# Mutating a nanobody against the chaperone LcrH/SycD

The surface our nanobody covered was mostly helical, with aromatic, polar and charged side chains and a few loops. It belonged to LcrH/SycD, a bacterial type III secretion chaperone. The structures and binding changes we will discuss were all predicted by computation, and none was observed experimentally.

Target sequence: MNTTQSSLDDQEIQAIVKAMQNGASISDVANMSEEVLEGLYSLGYNLYTSGNFSDAEIIFQSLCLYKHSEVRFWMGLAGCRQANGNLQGAVDAYSMAGVASGLSDPSPFLYAANCYIKMGDKENAVGALKGLLTMGEESNAAHAQCRDKAKELLKMLESKA

Starting nanobody: QVQLQESGGGLVQAGGSLRLSCAASGNIRNIKSMGWYRQAPGKEREFVASIAPFAITDYADSVKGRFTISRDNAKNTVYLQMNSLKPEDTAVYYCAVERYLSAGSSGTYQYWGQGTQVTVSS

Here is the predicted structure of the unmutated complex.
């Protein structure tokens, strides 16, 4: 572990990725540091933004196994699955992001509802939207905006236009 | 622990443009979203625009098509490009940052800048 804030070697990151792709257990890589996790997160993010959703998914899935309490890792996995058209898998990962937040952050459930709408699953979309209206802090502006968008979607879903 | 530095406000004539900047510093790991809110005298603060990871953007209806939010991830800086400005856009504009909320965590998850005045004259 380097305490002088040195970045991970690209070859070191690629070796970890290849081990994950070949089925090696991440538990064989003892004592992953916060620096390693940040490097892997950045790699997954860059793979996603370059359109390589399959490799990005592998990275985020491994991150979730290492630290299942990290909301952003589950959000990344969900985003990759959604981009690959695996909408149910995306919903499962968004739900895990919500759990990782202690069911306090409403935003993962808004993203899950959007997936349910795309799947044509109105019942589960409405359930997710109604559930998130009870989440978050009243004074948190991002939470309030999320709840406001949920109210708009509920109106549209319940409309007979 | 997160410090926000806003810049770019000022006086401009109707139809003009301004670009606001907000740089985040300090403990900037785990930032979920960055955004802009505004408050005119005697009015409640209102949402303007936000940008989340993977470039997901959202805008208030009143600014959609005229304002563009963007983010430089390397600098943890968010920008608000304001075009076709109208007198009703006159307000103090606040940058806000939201961090991911984790179970069992304590501390502040939402941070605000000091605000920058935007004045649009006719």
């Amino acid at each position: 572990m380097n305490t002088t804030q040195s970045s991970l070697d690209d070859q070191e990151i690629q070796a970890i990725v290849k081990a994950m792709q070949n089925g090696a257990s991440i538990s064989d890589v003892a004592n992953m540091s916060e620096e390693v996790l940040e490097g892997l997160y950045s790699l997954g993010y860059n793979l996603y933004t370059s359109g390589n959703f399959s490799d990005a998914e592998i990275i985020f899935q491994s991150l979730c196994l290492y630290k299942h309490s990290e909301v952003r890792f589950w959000m990344g996995l969900a985003g990759c699955r959604q981009a690959n058209g695996n909408l149910q898998g995306a919903v499962d990962a968004y739900s895990m992001a919500g759990v990782a937040s202690g069911l306090s952050d409403p935003s993962p459930f808004l993203y899950a509802a959007n997936c349910y709408i795309k799947m044509g699953d109105k019942e589960n979309a409405v359930g997710a939207l109604k559930g998130l209206l009870t989440m978050g802090e009243e004074s948190n502006a991002a939470h309030a905006q999320c709840r406001d968008k949920a109210k708009e979607l509920l109106k549209m879903l319940e409309s007979k236009a | 622990q997160v410090q926000l530095q806003e810049s770019g406000g000022g006086l401009v004539q109707a139809g003009g443009s301004l670009r606001l900047s907000c740089a985040a510093s300090g403990n900037i790991r785990n930032i979920k979203s960055m955004g802009w809110y505004r408050q005119a005298p005697g009015k409640e603060r209102e949402f303007v625009a936000s940008i989340a990871p993977f470039a997901i953007t959202d805008y208030a209806d009143s600014v959609k098509g005229r304002f563009t939010i963007s983010r430089d991830n390397a600098k943890n800086t968010v920008y608000l490009q304001m075009n076709s400005l109208k007198p009703e856009d006159t307000a103090v504009y606040y940058c806000a940052v939201e961090r991911y909320l984790s179970a069992g965590s304590s501390g502040t998850y939402q941070y605000w800048g000091q605000g920058t005045q935007v004045t649009v004259s006719s």

Numbering runs sequentially along each chain, without an antibody scheme. Each trial was compared with the best design so far, the incumbent.

## Trial 1: R29S and Y100P

The predicted effect of R29S with Y100P was strongly negative. In the binder's CDR1, Arg29 had formed salt bridges with target Glu34 and Glu38, while Tyr100 in CDR3 lay against target Val71 and Arg72. The variant could not be placed reliably. Lost charge pairing or a proline-constrained loop might have been responsible.

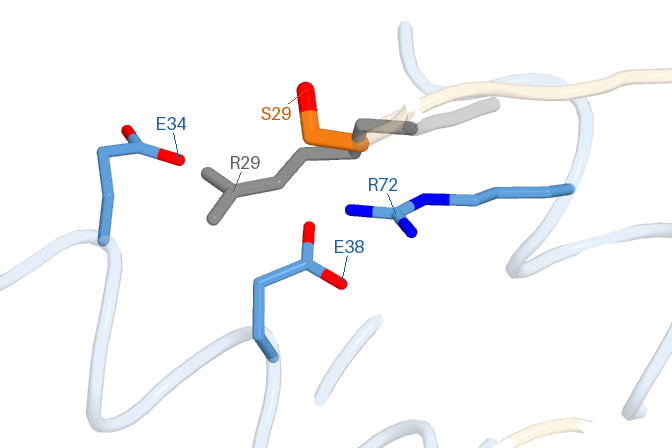
R29S is shown near target Glu34, Glu38 and Arg72, with the old side chain gray, the new one orange and target residues blue. These views use one predicted model apiece and draw its polar contacts as dashes; a bond that most other predictions lack is treated as absent in the text.

## Trial 2: K32Q and S102F

Pairing K32Q with S102F was predicted to be severely damaging, leaving no dependable binding mode. CDR1 Lys32 had made a salt bridge with target Asp105 and a hydrogen bond to Ser107, and neutral glutamine cannot supply that charge. CDR3 Ser102 had only grazed the target, although phenylalanine might still have been too large there.

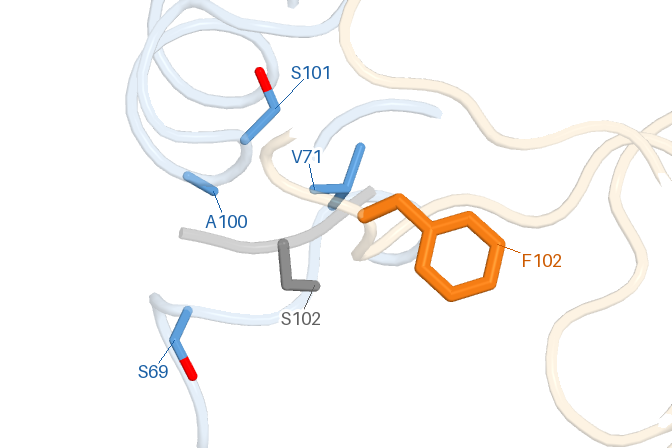
S102F, superimposed on the earlier pose, is shown with target Ser69, Val71, Ala100 and Ser101.

## Trial 3: R29M and Y100V

With R29M and Y100V, the modelled interface deteriorated sharply, and the binder's position became uncertain. Methionine offered length without a charge for the target's glutamates, and valine had less reach toward target Val71 and Arg72. We could not separate their effects.

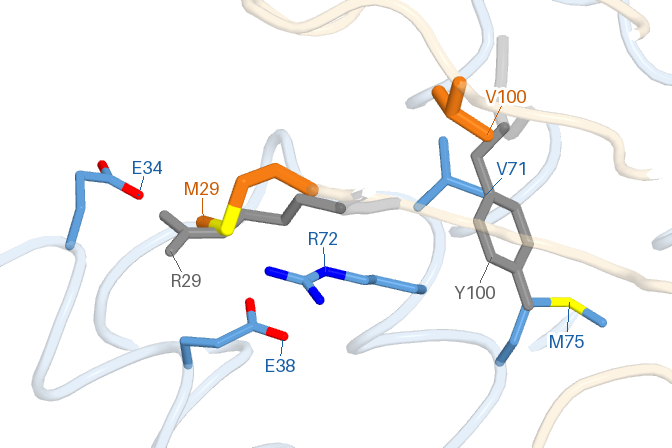
R29M and Y100V are shown with target Glu34, Glu38, Val71, Arg72 and Met75.

## Trial 4: Q110Y

Q110Y alone had a large negative predicted effect. CDR3 Gln110 had hydrogen-bonded to target Asn140 and the backbone of Ala141. No trustworthy complex emerged with tyrosine, perhaps because its rigid ring fitted poorly there.

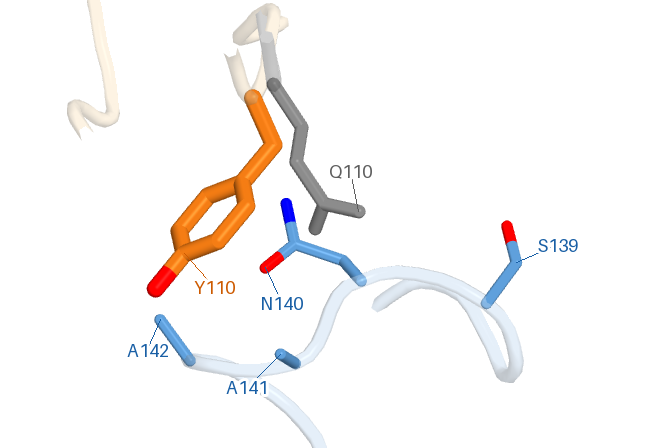
Q110Y is shown beside target Ser139, Asn140, Ala141 and Ala142.

## Trial 5: E98Q

E98Q was predicted to be highly damaging, and the binder's placement was left unresolved. CDR3 Glu98 had hydrogen-bonded to target Asn140 and His143 and rested against Ala142. Glutamine has nearly the same shape, which suggested that the carboxylate's charge or pattern of acceptors mattered.

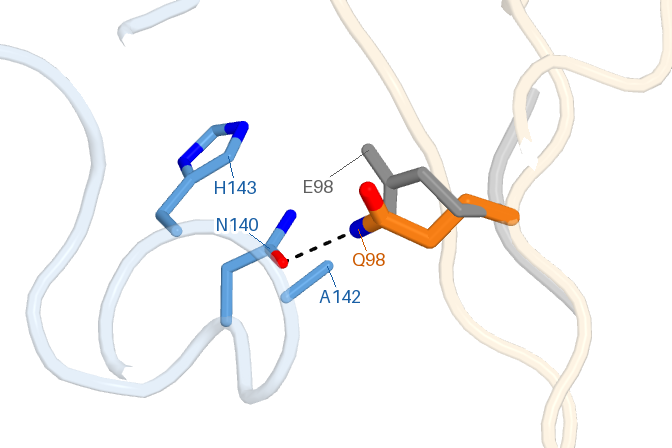
E98Q is shown with target Asn140, Ala142 and His143.

## Trial 6: I28T and Q110L

The modelled interface improved with I28T and Q110L, making this the incumbent. CDR1 position 28 had no persistent target contact before or after. Leu110 gave up glutamine's hydrogen bonds and nestled against target Asn140, Ala141 and Ala142, plausibly a good match for the alanines' methyl groups.

Elsewhere, binder Asn30 gained a hydrogen bond to target Arg72, and the Phe54 backbone gained one to Tyr48. Binder Glu98 and Ala103 lost theirs to target His143 and Ala100, respectively. Neither mutation could take sole credit.

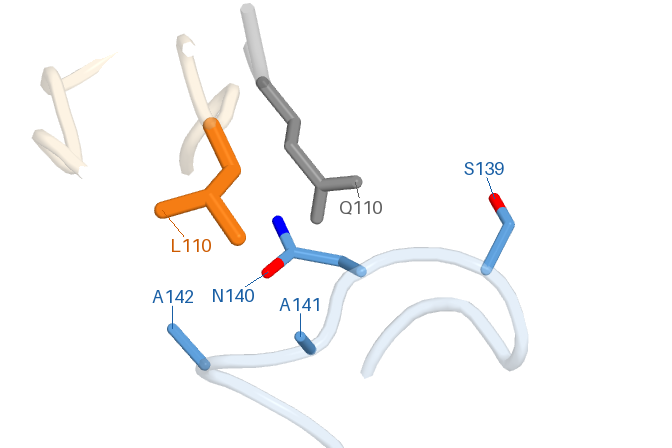
Q110L is shown beside target Ser139, Asn140, Ala141 and Ala142.

## Trial 7: R29N and Y100S

R29N with Y100S was predicted to do heavy damage. The incumbent's Arg29 had leaned on target Glu38, and its Tyr100 on Val71 and Arg72. Shorter polar replacements probably covered less of this surface, though the variant's orientation was too uncertain to check.

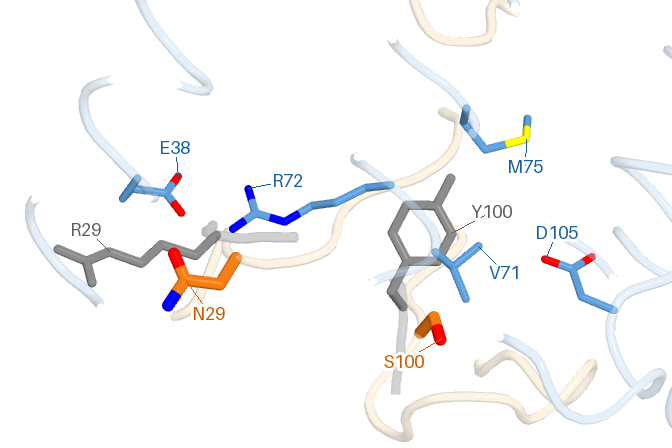
R29N and Y100S, superimposed on the earlier pose, are shown with target Glu38, Val71, Arg72, Met75 and Asp105.

## Trial 8: E98D and T108S

Under E98D and T108S, the modelled interface deteriorated greatly, with no convincing arrangement. In CDR3, Glu98 had touched target Ala142 while lying near the like-charged Asp105, and Thr108 had hydrogen-bonded to Asn140 and His143. Both mutations kept the functional group but removed a carbon, suggesting that exact geometry mattered for at least one.

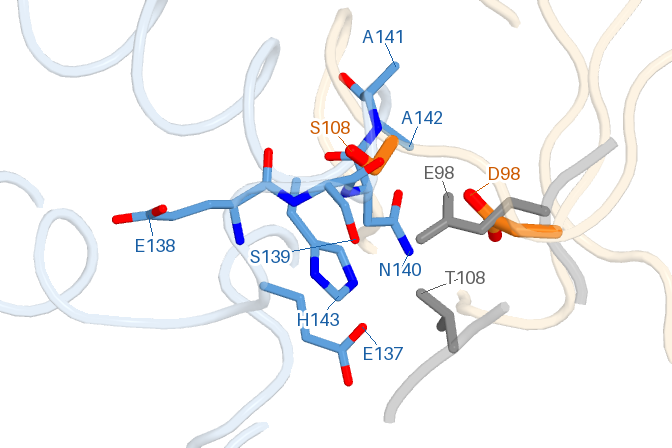
T108S and E98D, superimposed on the earlier pose, are shown with the target stretch from Glu137 to His143.

## Trial 9: I56P

I56P was predicted to be advantageous and joined the incumbent. CDR2 Ile56 had rested on target Tyr111, whereas proline made no lasting contact. Its neighbours gained packing instead: binder Pro53 against Tyr45, Phe54 against Tyr41, and Ala55 against Tyr111.

Hydrogen bonds from binder Tyr37 to target Ala141 and from the Phe54 backbone to Tyr48 disappeared, as did a close approach between binder Lys64 and target Lys149. Proline may have shaped the loop to suit these aromatic rings.

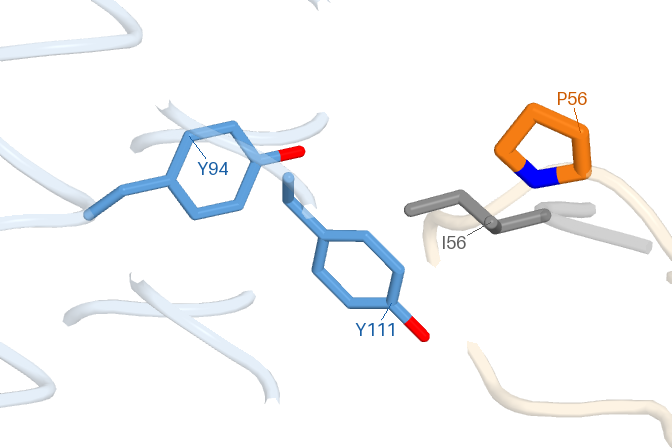
I56P is shown with target Tyr94 and Tyr111.

## Trial 10: Y100Q

Y100Q was predicted to be tolerated, with no clear gain, so the incumbent stayed. Glutamine kept contact with target Val71 but lost Arg72, while binder Arg29 regained its salt bridge with Glu38. The ring therefore seemed dispensable here. That cast suspicion on the earlier Arg29 mutations, although their partners at position 100 were never tested alone.

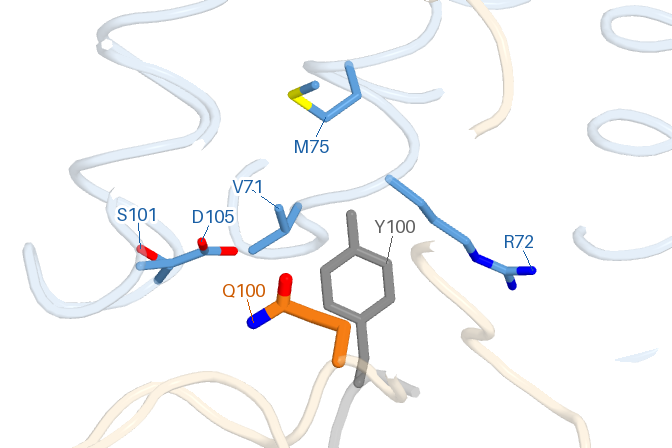
Y100Q is shown with target Val71, Arg72, Met75, Ser101 and Asp105.

## Trial 11: L110W

For L110W, the predicted effect was markedly negative. Leucine had sat against target Ala141; tryptophan instead touched Ala142 and hydrogen-bonded to Asn140. Meanwhile, binder Thr108 lost its backbone bond to Asn140 and its bond to His143, Glu98 left Ala142, and Lys64 again approached target Lys149. The large ring apparently gained contacts at its neighbours' expense.

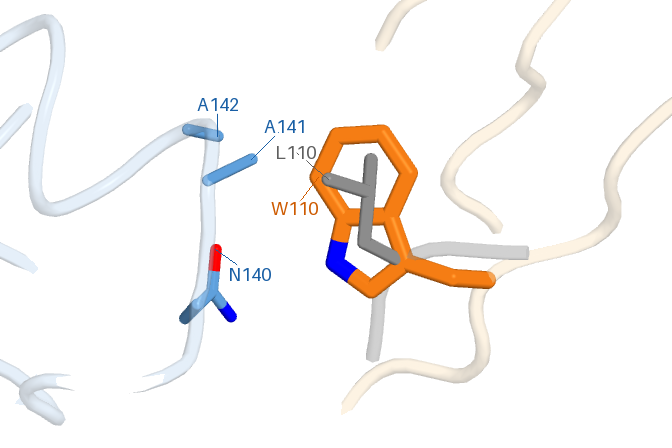
L110W is shown with target Asn140, Ala141 and Ala142.

## Trial 12: G104S

The modelled interface was essentially unchanged by G104S, which was not kept. CDR3 Gly104 had merely brushed target Ser69, Val71 and Ala100, and serine formed no consistent contact, so little seemed to be at stake.

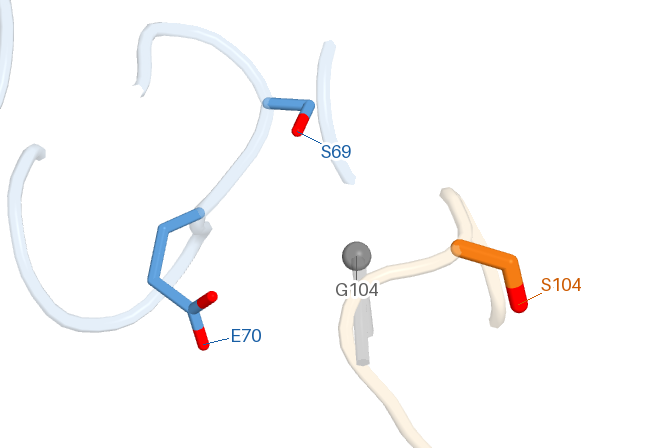
G104S is shown near target Ser69 and Glu70.

## Trial 13: A55V and A103S

A55V with A103S had a positive predicted effect, and both entered the incumbent. CDR2 Val55 lay against target Tyr111, as alanine had, while CDR3 position 103 lacked a stable contact either way. Valine may have covered the ring more fully, but the unchanged contacts did not explain the gain or apportion it.

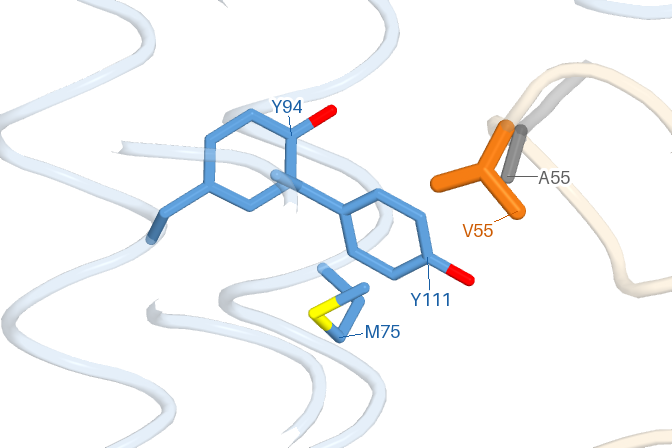
A55V is shown with target Met75, Tyr94 and Tyr111.

## Trial 14: F54K and Y100D

Together, F54K and Y100D were predicted to be very damaging, and no credible complex formed. CDR2 Phe54 had been surrounded by target Tyr41, Tyr45, Tyr48, Phe60, Met75 and Gly76. Burying lysine's charge in that largely nonpolar pocket would probably be costly, though aspartate beside target Val71 might also have contributed.

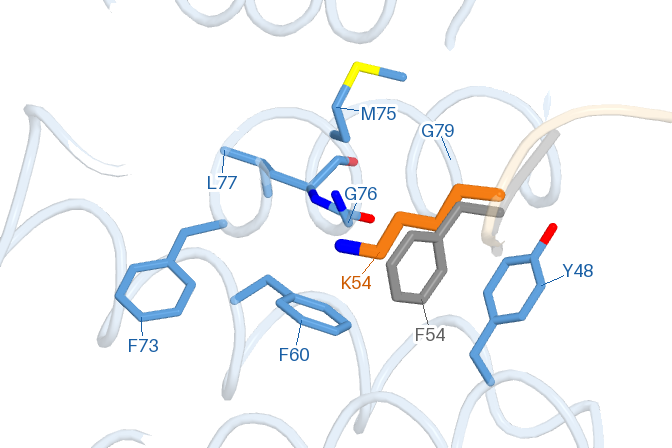
F54K, superimposed on the earlier pose, is shown with target Tyr48, Phe60, Phe73, Met75, Gly76, Leu77 and Gly79.

## Trial 15: N30F

N30F had a roughly neutral predicted effect, and the incumbent stood. In CDR1, a hydrogen bond to target Arg72 gave way to ring packing against the same residue. Arginine can partner either polar or aromatic groups, so this may have been an even trade.

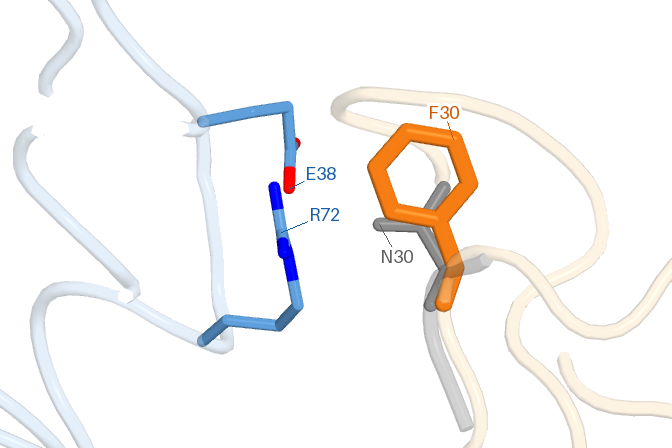
N30F is shown with target Glu38 and Arg72.

## Trial 16: V55G and L110Q

The modelled interface deteriorated substantially with V55G and L110Q. Glycine lost valine's packing on target Tyr111 and only skimmed Tyr48. Gln110 recovered its hydrogen bonds to target Asn140 and Ala141, and binder Glu98 recovered its own to Asn140 and His143, although binder Gly107 lost a backbone bond to Ser104. The restored bonds seemed insufficient to offset lost packing or a looser CDR2, but neither mutation was isolated.

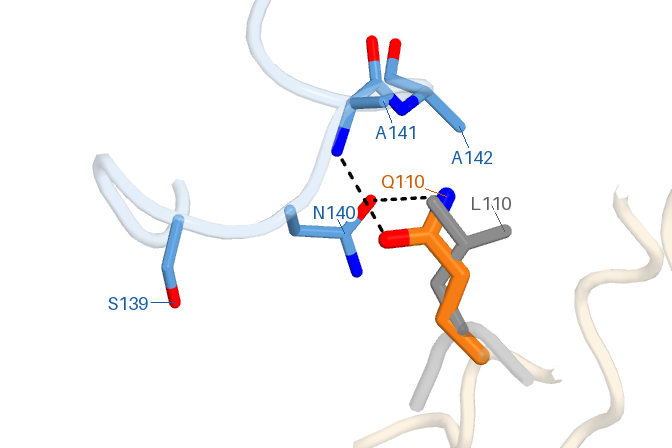
L110Q is shown beside target Ser139, Asn140, Ala141 and Ala142.

## What the target wants from a binder

The best design came from trial 13 and carried I28T, A55V, I56P, A103S and Q110L. Its interface was modelled with confidence, and its predicted binding was far better than at the start.

Final nanobody: QVQLQESGGGLVQAGGSLRLSCAASGNTRNIKSMGWYRQAPGKEREFVASIAPFVPTDYADSVKGRFTISRDNAKNTVYLQMNSLKPEDTAVYYCAVERYLSSGSSGTYLYWGQGTQVTVSS

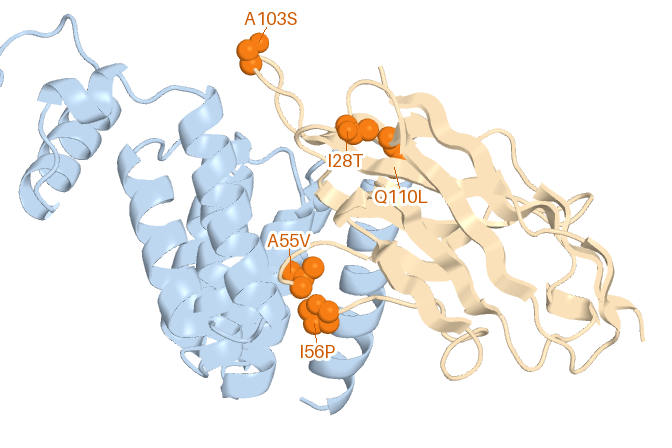
The whole final complex is shown with the target pale blue, the binder pale orange and the mutated side chains as orange spheres.

The predictions favored a CDR2 with Phe54 in the target's aromatic pocket, a compact nonpolar residue at 55 against Tyr111, and proline at 56. Against the target stretch from Asn140 to His143, they favored leucine at binder position 110, glutamate at 98 and threonine at 108.

Binder Arg29 and Lys32 supplied positive charges for target Glu34 and Asp105 and seemed worth keeping, although neither was mutated alone. Binder Asp58, paired with target Lys149, went untested. Positions 30, 100 and 104 allowed some variation.

The clearest things to avoid were large aromatics at 110 and neutralizing Glu98. Paired mutations also argued, less firmly, against a charge at 54, glycine at 55 and shortening Glu98 or Thr108. Overall, the predictions favored close fit and a well-shaped loop, even at the cost of some hydrogen bonds.